# A helical minibinder for the ligand-binding protein SH3

The surface that this binder covers on the ligand-binding protein SH3 is built mostly from loops and strands. It presents aromatic rings, prolines and histidines, together with several glutamates. The binder, 86 residues long, meets it with its first and third helices.

Target sequence: MNYIVTTAHRSEFPHPITLRRGQALVVGERYEGPEGWDDWFLCEAEGQHPGFVPAPVIGRDAQGGAFATEDYCARELDVDPGQLLRGQRTLNGWAWCVPEAGDPGWVPLEKVRVVE

Starting binder sequence: SAAEEAAMAELVEILKAIMRLADEGRLEEAIRKAEELLEKSERMKREADADPGATQAYKRRLKRLVMYTKGLIELLKRQLEARLAQ

Here is the predicted structure of the unmutated complex.
């Protein structure tokens, strides 16, 4: 899915949490996203600063311990209107996007428009 | 707005400074500054919520920052307690 940015976005958290599938998590406070059905949790992982993790990435084992269900990186992109992005997946109203230069990251879907 | 972007940029720079203190092991200083950031950001959030001119995007960014700062303070306090127990 190709996008064009319609509204600027700035990342606020300089050390995005980065998880591998199966990695243990400490799950903290729930943050309800702007659409009301987007559940995010502020999580901790060993050796990292806290990060927001979407509910689908959080699993529970038989003892109730939390773990990452898939690889996940919380990095957000700094983008400006008019920039082109290649979207690879969507989750909780965000798209994981590849910019023309730099590393991939999340951009809110409300700040982009589909192009093609 | 430009004012909202400037306000968020200021808070983010404070957060970066707190994280740097924490990475250097200066946990008491990091906690103290994070508590100050929390008070500042909570006040800004209350002001934004009461301001009909404040954008929804700004209000959401403030909410996320307040939550993050609370979680960071809790983490730093646990790290400090663990260090003191050694």
């Amino acid at each position: 899915m190709n996008y064009i940015v319609t509204t600027a976005h700035r990342s606020e958290f300089p050390h995005p949490i980065t998880l591998r599938r199966g990695q243990a998590l400490v799950v903290g406070e729930r943050y309800e996203g702007p659409e009301g059905w987007d559940d995010w949790f502020l999580c901790e992982a060993e050796g990292q600063h806290p990060g927001f993790v979407p509910a689908p990435v959080i699993g529970r084992d038989a003892q109730g311990g939390a773990f990452a269900t898939e690889d996940y990186c919380a990095r957000e992109l700094d983008v400006d209107p008019g920039q082109l992005l290649r979207g690879q997946r969507t989750l909780n109203g965000w798209a994981w996007c590849v910019p023309e230069a730099g590393d991939p990251g999340w951009v809110p879907l409300e700040k982009v428009r589909v192009v093609e | 707005s430009a004012a909202e972007e400037a306000a968020m940029a200021e808070l983010v720079e404070i957060l970066k400074a707190i994280m740097r203190l924490a990475d250097e092991g200066r946990l008491e200083e990091a906690i103290r500054k994070a508590e100050e950031l929390l008070e500042k950001s909570e006040r800004m959030k209350r002001e934004a919520d009461a301001d009909p001119g404040a954008t929804q995007a700004y209000k959401r960014r403030l909410k996320r920052l307040v939550m993050y700062t609370k979680g960071l303070i809790e983490l730093l306090k646990r790290q400090l307690e663990a260090r003191l127990a050694q």

The structures and binding effects described here, however plausible, are computed predictions and not measurements.

In the starting design, binder helix 3 lies across target F13, Y31, P50 and F52, and its arginines form salt bridges with target E12, E44, E76 and E110. Binder helix 1 runs along the target loop from E12 to H15 and also reaches target H49. Each mutant is made from the best design so far and compared with it.

## Helix 3 and the surface around target P50

Mutant 1 carries L65M+L72Y, both in helix 3. Binder L65 only grazes target F13, while binder L72 rests on target P50. Computationally, the double mutant binds more favorably than the starting design. M65 now packs against target F13, and Y72 spans target H49 and P50, although binder M19 leaves target H15 and binder D23 loses its hydrogen bond to target H49. The longer methionine and broader tyrosine probably cover these rings more fully, but neither can be credited alone. Both mutations are carried forward.

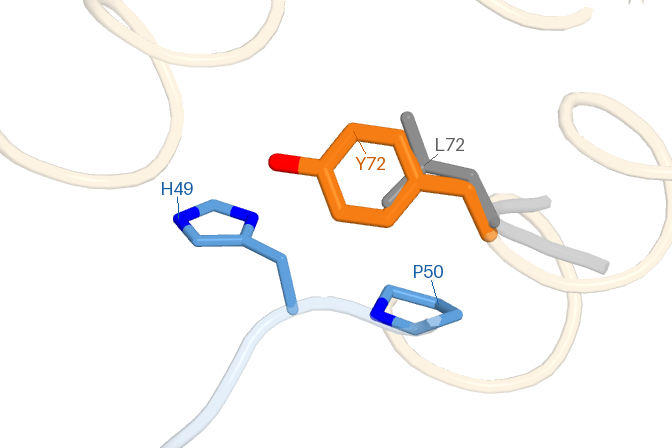
L72Y beside target H49 and P50, with the old side chain in gray, the new one in orange and target residues in blue. Throughout, dashed lines are the polar contacts of just the one model drawn; the description keeps to bonds found in a majority of the models.

Mutant 2, L75K, changes a leucine one turn further along helix 3 that also touches target P50. The binder bearing it is predicted to engage the target about as tightly as the best design so far does. K75 lies against target E44 and P50, and binder Y72 gains a hydrogen bond to target H49. The hydrocarbon stem of lysine likely stands in for leucine. The design keeps L75.

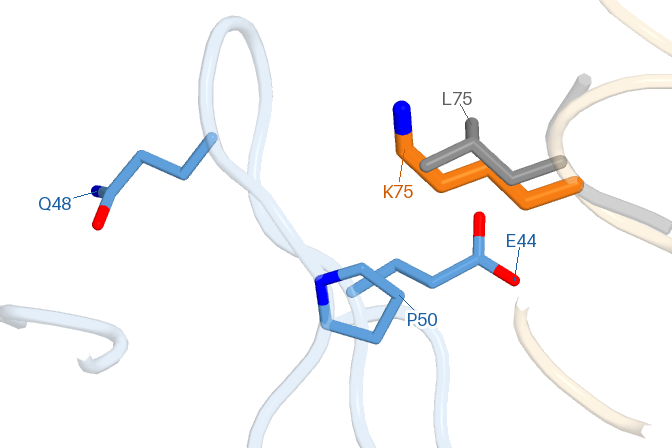
L75K with target E44, Q48 and P50.

Mutant 3, G53D, alters a binder loop glycine that has no lasting contact with the target. With this mutation, the modelled binder appears to bind just as tightly. The aspartate finds no partner on the target either, which presumably explains the result. G53 stays.

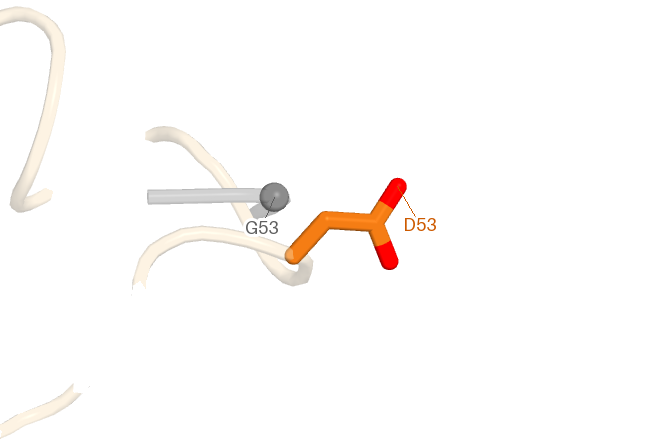
G53D in the binder, with no target residue near enough to be drawn.

Mutant 4, Y72R, replaces the tyrosine lying over target H49 and P50. Carrying it, the binder is predicted to bind worse than the best design so far. R72 still touches target P50, and both it and binder D23 form hydrogen bonds to target H49. However, the packing of position 72 against that histidine is gone, binder K63 and R64 lose target Y31, and binder M67 loses target E29. A flat ring seems to seat the helix better than a flexible, charged chain, and Y72 is retained.

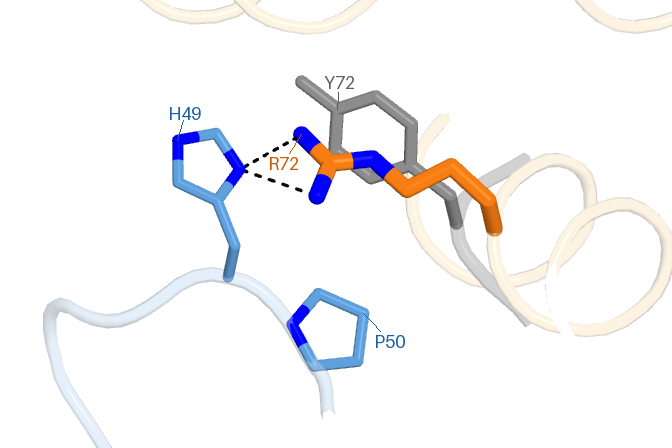
Y72R with target H49 and P50.

Mutant 5 is K33R+L75E. Binder K33, in helix 2, makes no sustained target contact, whereas L75 touches target P50. If this pair goes in, the best design so far is expected to remain the better binder. E75 sits close to target E44, and binder Y68 loses both its contact with target L42 and its hydrogen bond to the backbone of target P50. Repulsion between the glutamates is the likely cause, consistent with the tolerance of lysine here, though a role for K33R is not excluded. Neither mutation is kept.

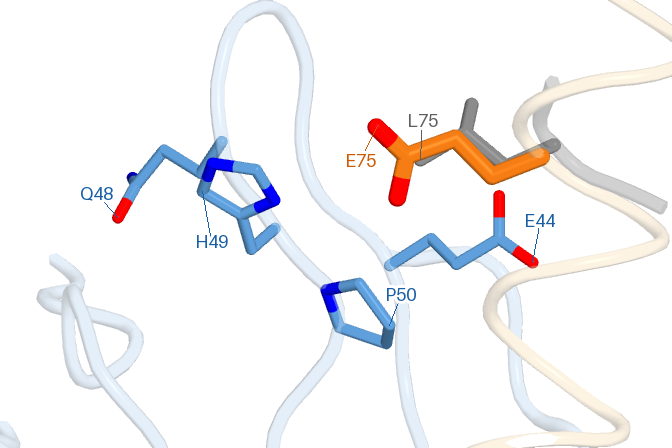
L75E with target E44, Q48, H49 and P50.

Mutant 6, Y68H, changes a helix 3 tyrosine that nestles among target F13, L42, P50 and F52 and hydrogen-bonds to the P50 backbone. Relative to the best design so far, it makes the predicted interaction far weaker. H68 preserves the hydrogen bond and touches both phenylalanines, but no longer packs against target L42 or P50. The smaller, more polar ring probably fills this hydrophobic site poorly, and the hydrogen bond does not make up for it. Y68 stays.

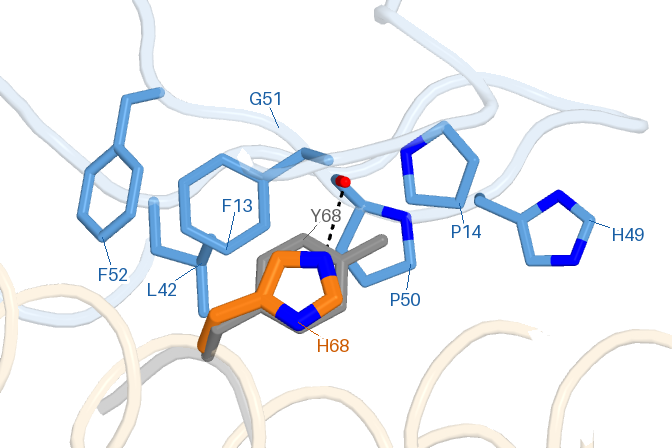
Y68H among target residues including F13, L42, P50 and F52.

## The loop from target R10 to H15 and the nearby strands

Mutant 7, M19I, changes the helix 1 methionine that lies against target P14 and H49. In the computation, it binds comparably to the best design so far. I19 touches the same two residues, suggesting that another medium-sized nonpolar side chain can do the job. Binder Y68 loses its contact with target L42 and its hydrogen bond to target P50, at no evident cost. The design keeps M19.

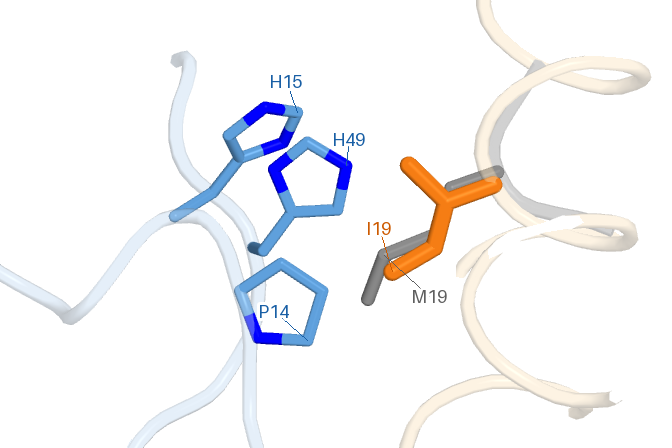
M19I with target P14, H15 and H49.

Mutant 8 is V12K+Y68L. Binder V12, in helix 1, touches target E12, and Y68 occupies the site formed by target F13, L42, P50 and F52. The binder bearing both mutations is predicted to engage the target less tightly than the best design so far does. K12 hydrogen-bonds to target S11 and packs against target S11, E12 and P14, while binder M19 and D23 regain their starting contacts with target H15 and H49. L68, however, loses both packing and hydrogen bonding to target P50. That loss plausibly outweighs the added helix 1 contacts, although V12K is not tested alone. Both are set aside.

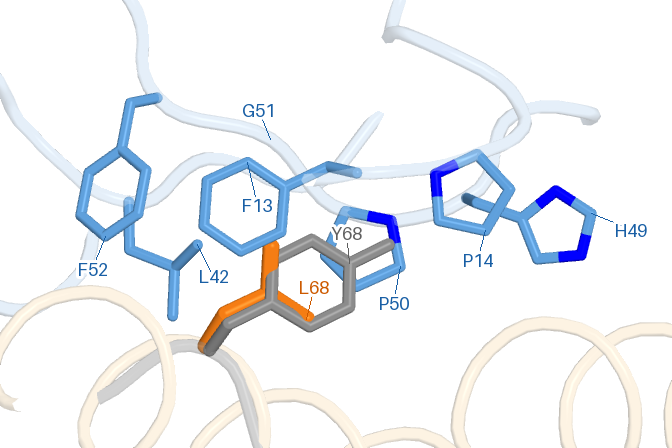
Y68L among target residues including F13, L42, P50 and F52.

Mutant 9, R78T, replaces the helix 3 arginine that forms a salt bridge with E44 on a target strand. With this change, the binder appears in the prediction to hold the target about as tightly. T78 makes no persistent contact, binder R64 loses target Y31, and binder Y68 loses target L42 and its hydrogen bond to target P50. The salt bridge may be worth little, as is common where water competes for the charges, but the contacts do not explain why the combined losses are tolerated. R78 is retained.

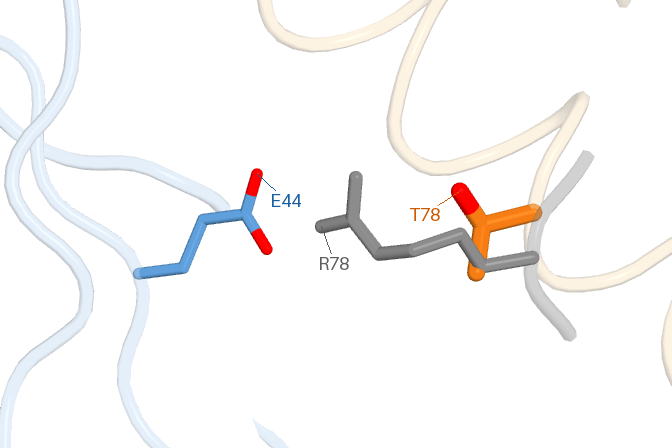
R78T with target E44.

Mutant 10, M8K, changes a helix 1 methionine that leans on target E12. Carrying it, the binder is expected to bind like the best design so far. K8 gives up that contact and comes near the like charge of target K111. Meanwhile, binder R61 gains target W94 and binder Y68 loses target L42. These shifts may be minor or may cancel. M8 stays.

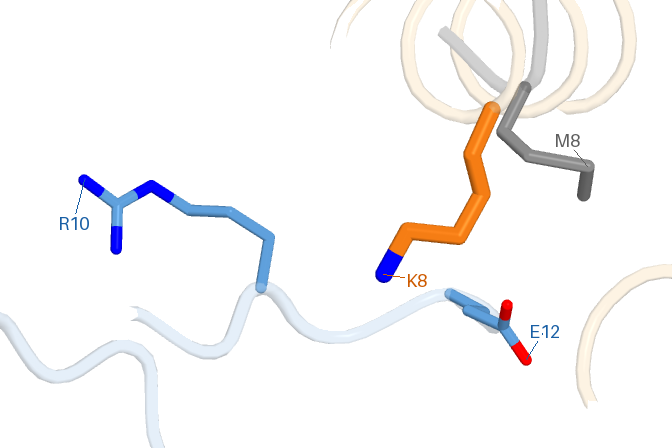
M8K with target R10 and E12.

Mutant 11, M19F, puts an aromatic ring in place of the methionine touching target P14 and H49. If it is introduced, the best design so far is predicted to be the better binder of the two. F19 keeps both contacts and adds target H15, so the contacts alone do not account for the result. A rigid, bulky ring may fit less comfortably than methionine or isoleucine. The mutation is dropped.

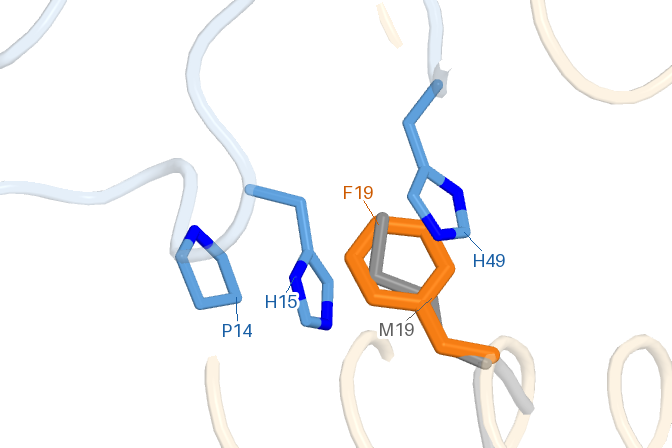
M19F with target P14, H15 and H49.

Mutant 12, D23E, lengthens a helix 1 aspartate that only brushes target H49. Relative to the best design so far, it makes the computed interaction stronger. E23 forms a hydrogen bond to target H15, although binder Y68 loses touch with target L42. The extra methylene group probably lets the same charge reach a better-placed partner. D23E is carried forward with L65M+L72Y.

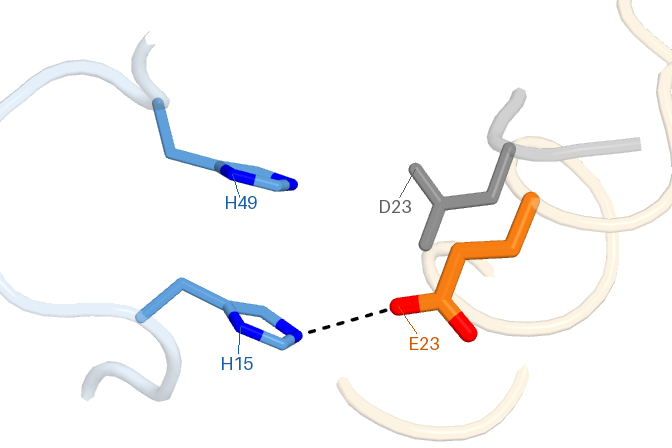
D23E with target H15 and H49.

## The target's rings and their charged border

Mutant 13 is K63H+Y68H, both in helix 3. Binder K63 lies against target Y31, and Y68 at this stage touches target F13, P50 and F52. Computationally, this mutant binds less favorably than the best design so far. H63 keeps target Y31, and binder R60 gains target W37. H68 hydrogen-bonds to the backbone of target P50 but packs only against target F13, and binder L75 loses target P50. Poorer packing at position 68 is the likely cause, given the result for Y68H alone, while the effect of K63H is unresolved. Neither is kept.

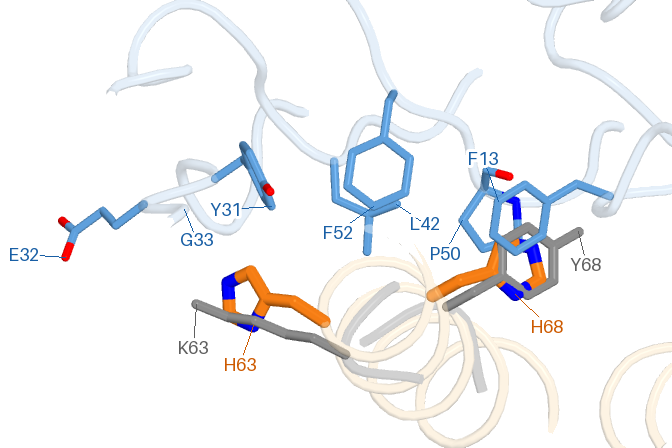
K63H+Y68H with target residues including F13, Y31, P50 and F52.

Mutant 14 is M19N+Y68F. Binder M19 covers target P14 and H49, and Y68 sits against target F13, P50 and F52. The binder bearing this pair is predicted to engage the target far less tightly than the best design so far does. N19 trades both of its partners for packing and a hydrogen bond with target H15, while F68 loses target F52. Reduced nonpolar contact at either site could be responsible, so the penalty cannot be assigned to the missing tyrosine hydroxyl alone. M19 and Y68 both stay.

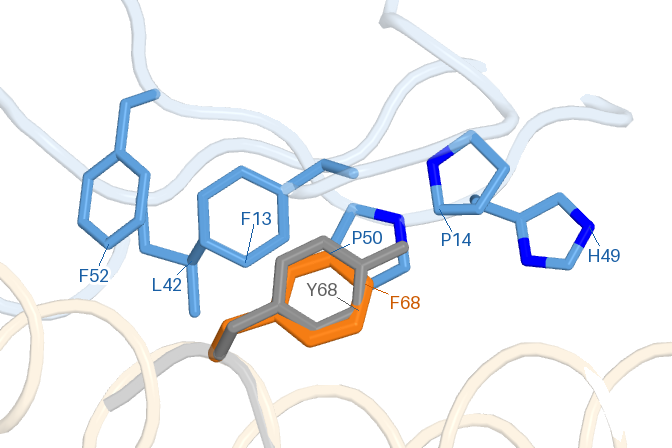
Y68F among target residues including F13, P50 and F52.

Mutant 15, A57D, changes an alanine early in helix 3 that has no regular contact with the target. With it, the modelled binder appears to bind more tightly. D57 forms a salt bridge with K111 in a target helix, while also approaching the like charge of target E110. The attraction presumably outweighs the repulsion, perhaps because binder R60 already pairs with that glutamate. A57D is carried forward.

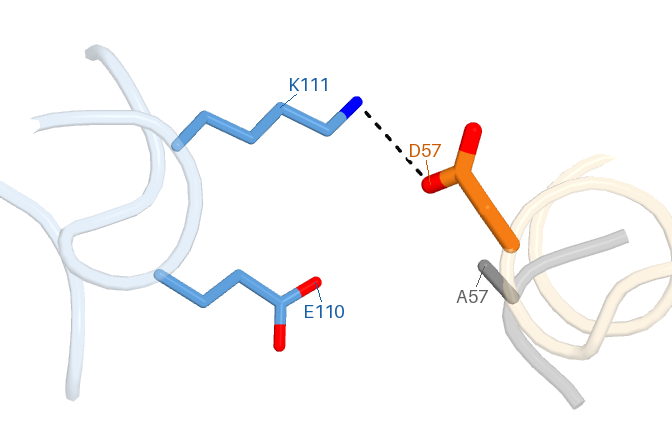
A57D with target E110 and K111.

Mutant 16, M19R, places a positive charge where methionine meets target P14 and H49. Carrying it, the binder is predicted to bind worse than the best design so far. R19 touches target P14, H15 and H49, while binder Y68 loses target F52. As with phenylalanine, reaching target H15 brings no net benefit. Arginine may be too large for this site, and shielding its charge from water may add a cost. M19 is retained.

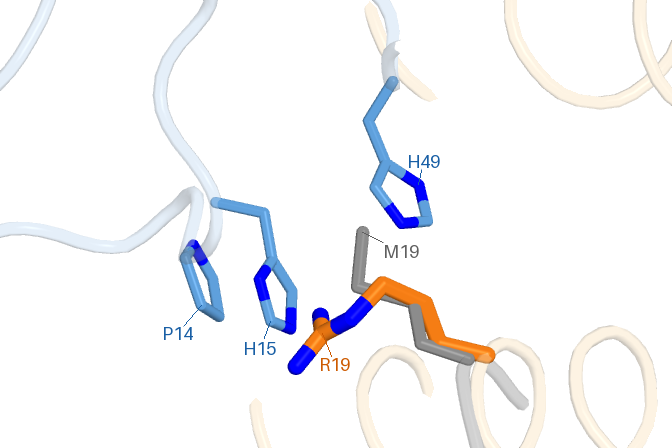
M19R with target P14, H15 and H49.

## The interface as a whole

The best design overall carries D23E+A57D+L65M+L72Y. It is predicted to bind far better than the starting design, and its interface is modelled with confidence.

Final binder sequence: SAAEEAAMAELVEILKAIMRLAEEGRLEEAIRKAEELLEKSERMKREADADPGATQDYKRRLKRMVMYTKGYIELLKRQLEARLAQ

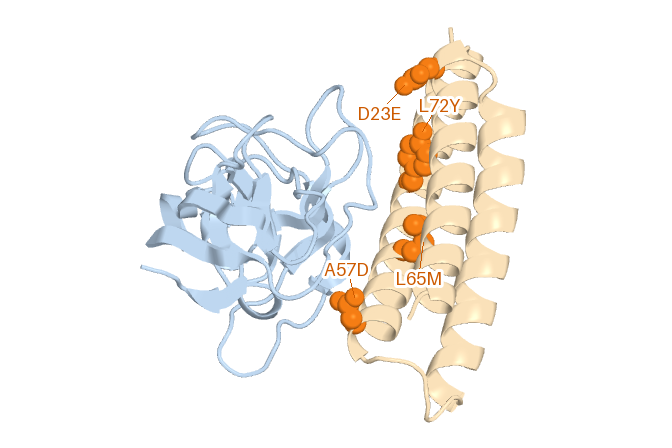
The final complex, with the target in pale blue, the binder in pale orange and the side chains that differ from the start as orange spheres.

The predictions favor a binder that covers the target's rings and prolines with well-fitted aromatic and nonpolar side chains. On helix 3, this means tyrosine at 68 against target F13, P50 and F52, and tyrosine at 72 over target H49 and P50. Methionine at 65 adds contact with target F13, though it is supported only in combination with Y72. On helix 1, position 19 suits a medium-sized nonpolar residue, methionine or isoleucine, against target P14 and H49.

Around this core, the predictions favor acidic side chains that can reach a partner: glutamate at binder position 23 for target H15, and aspartate at 57 for target K111. Binder R60, R61 and R64 pair with target E110, E12 and E76, respectively, but no mutant tests their importance. Binder positions 8, 53 and 78 tolerate the substitutions tried, and 75 accepts lysine.

The changes predicted to weaken binding on their own are histidine at 68, arginine at 72, and phenylalanine or arginine at 19. Double mutants also argue, less directly, against leucine or phenylalanine at 68, asparagine at 19, and glutamate at 75 beside target E44. Across the series, the predictions favor keeping the core packing intact and adding polar contacts at its edge.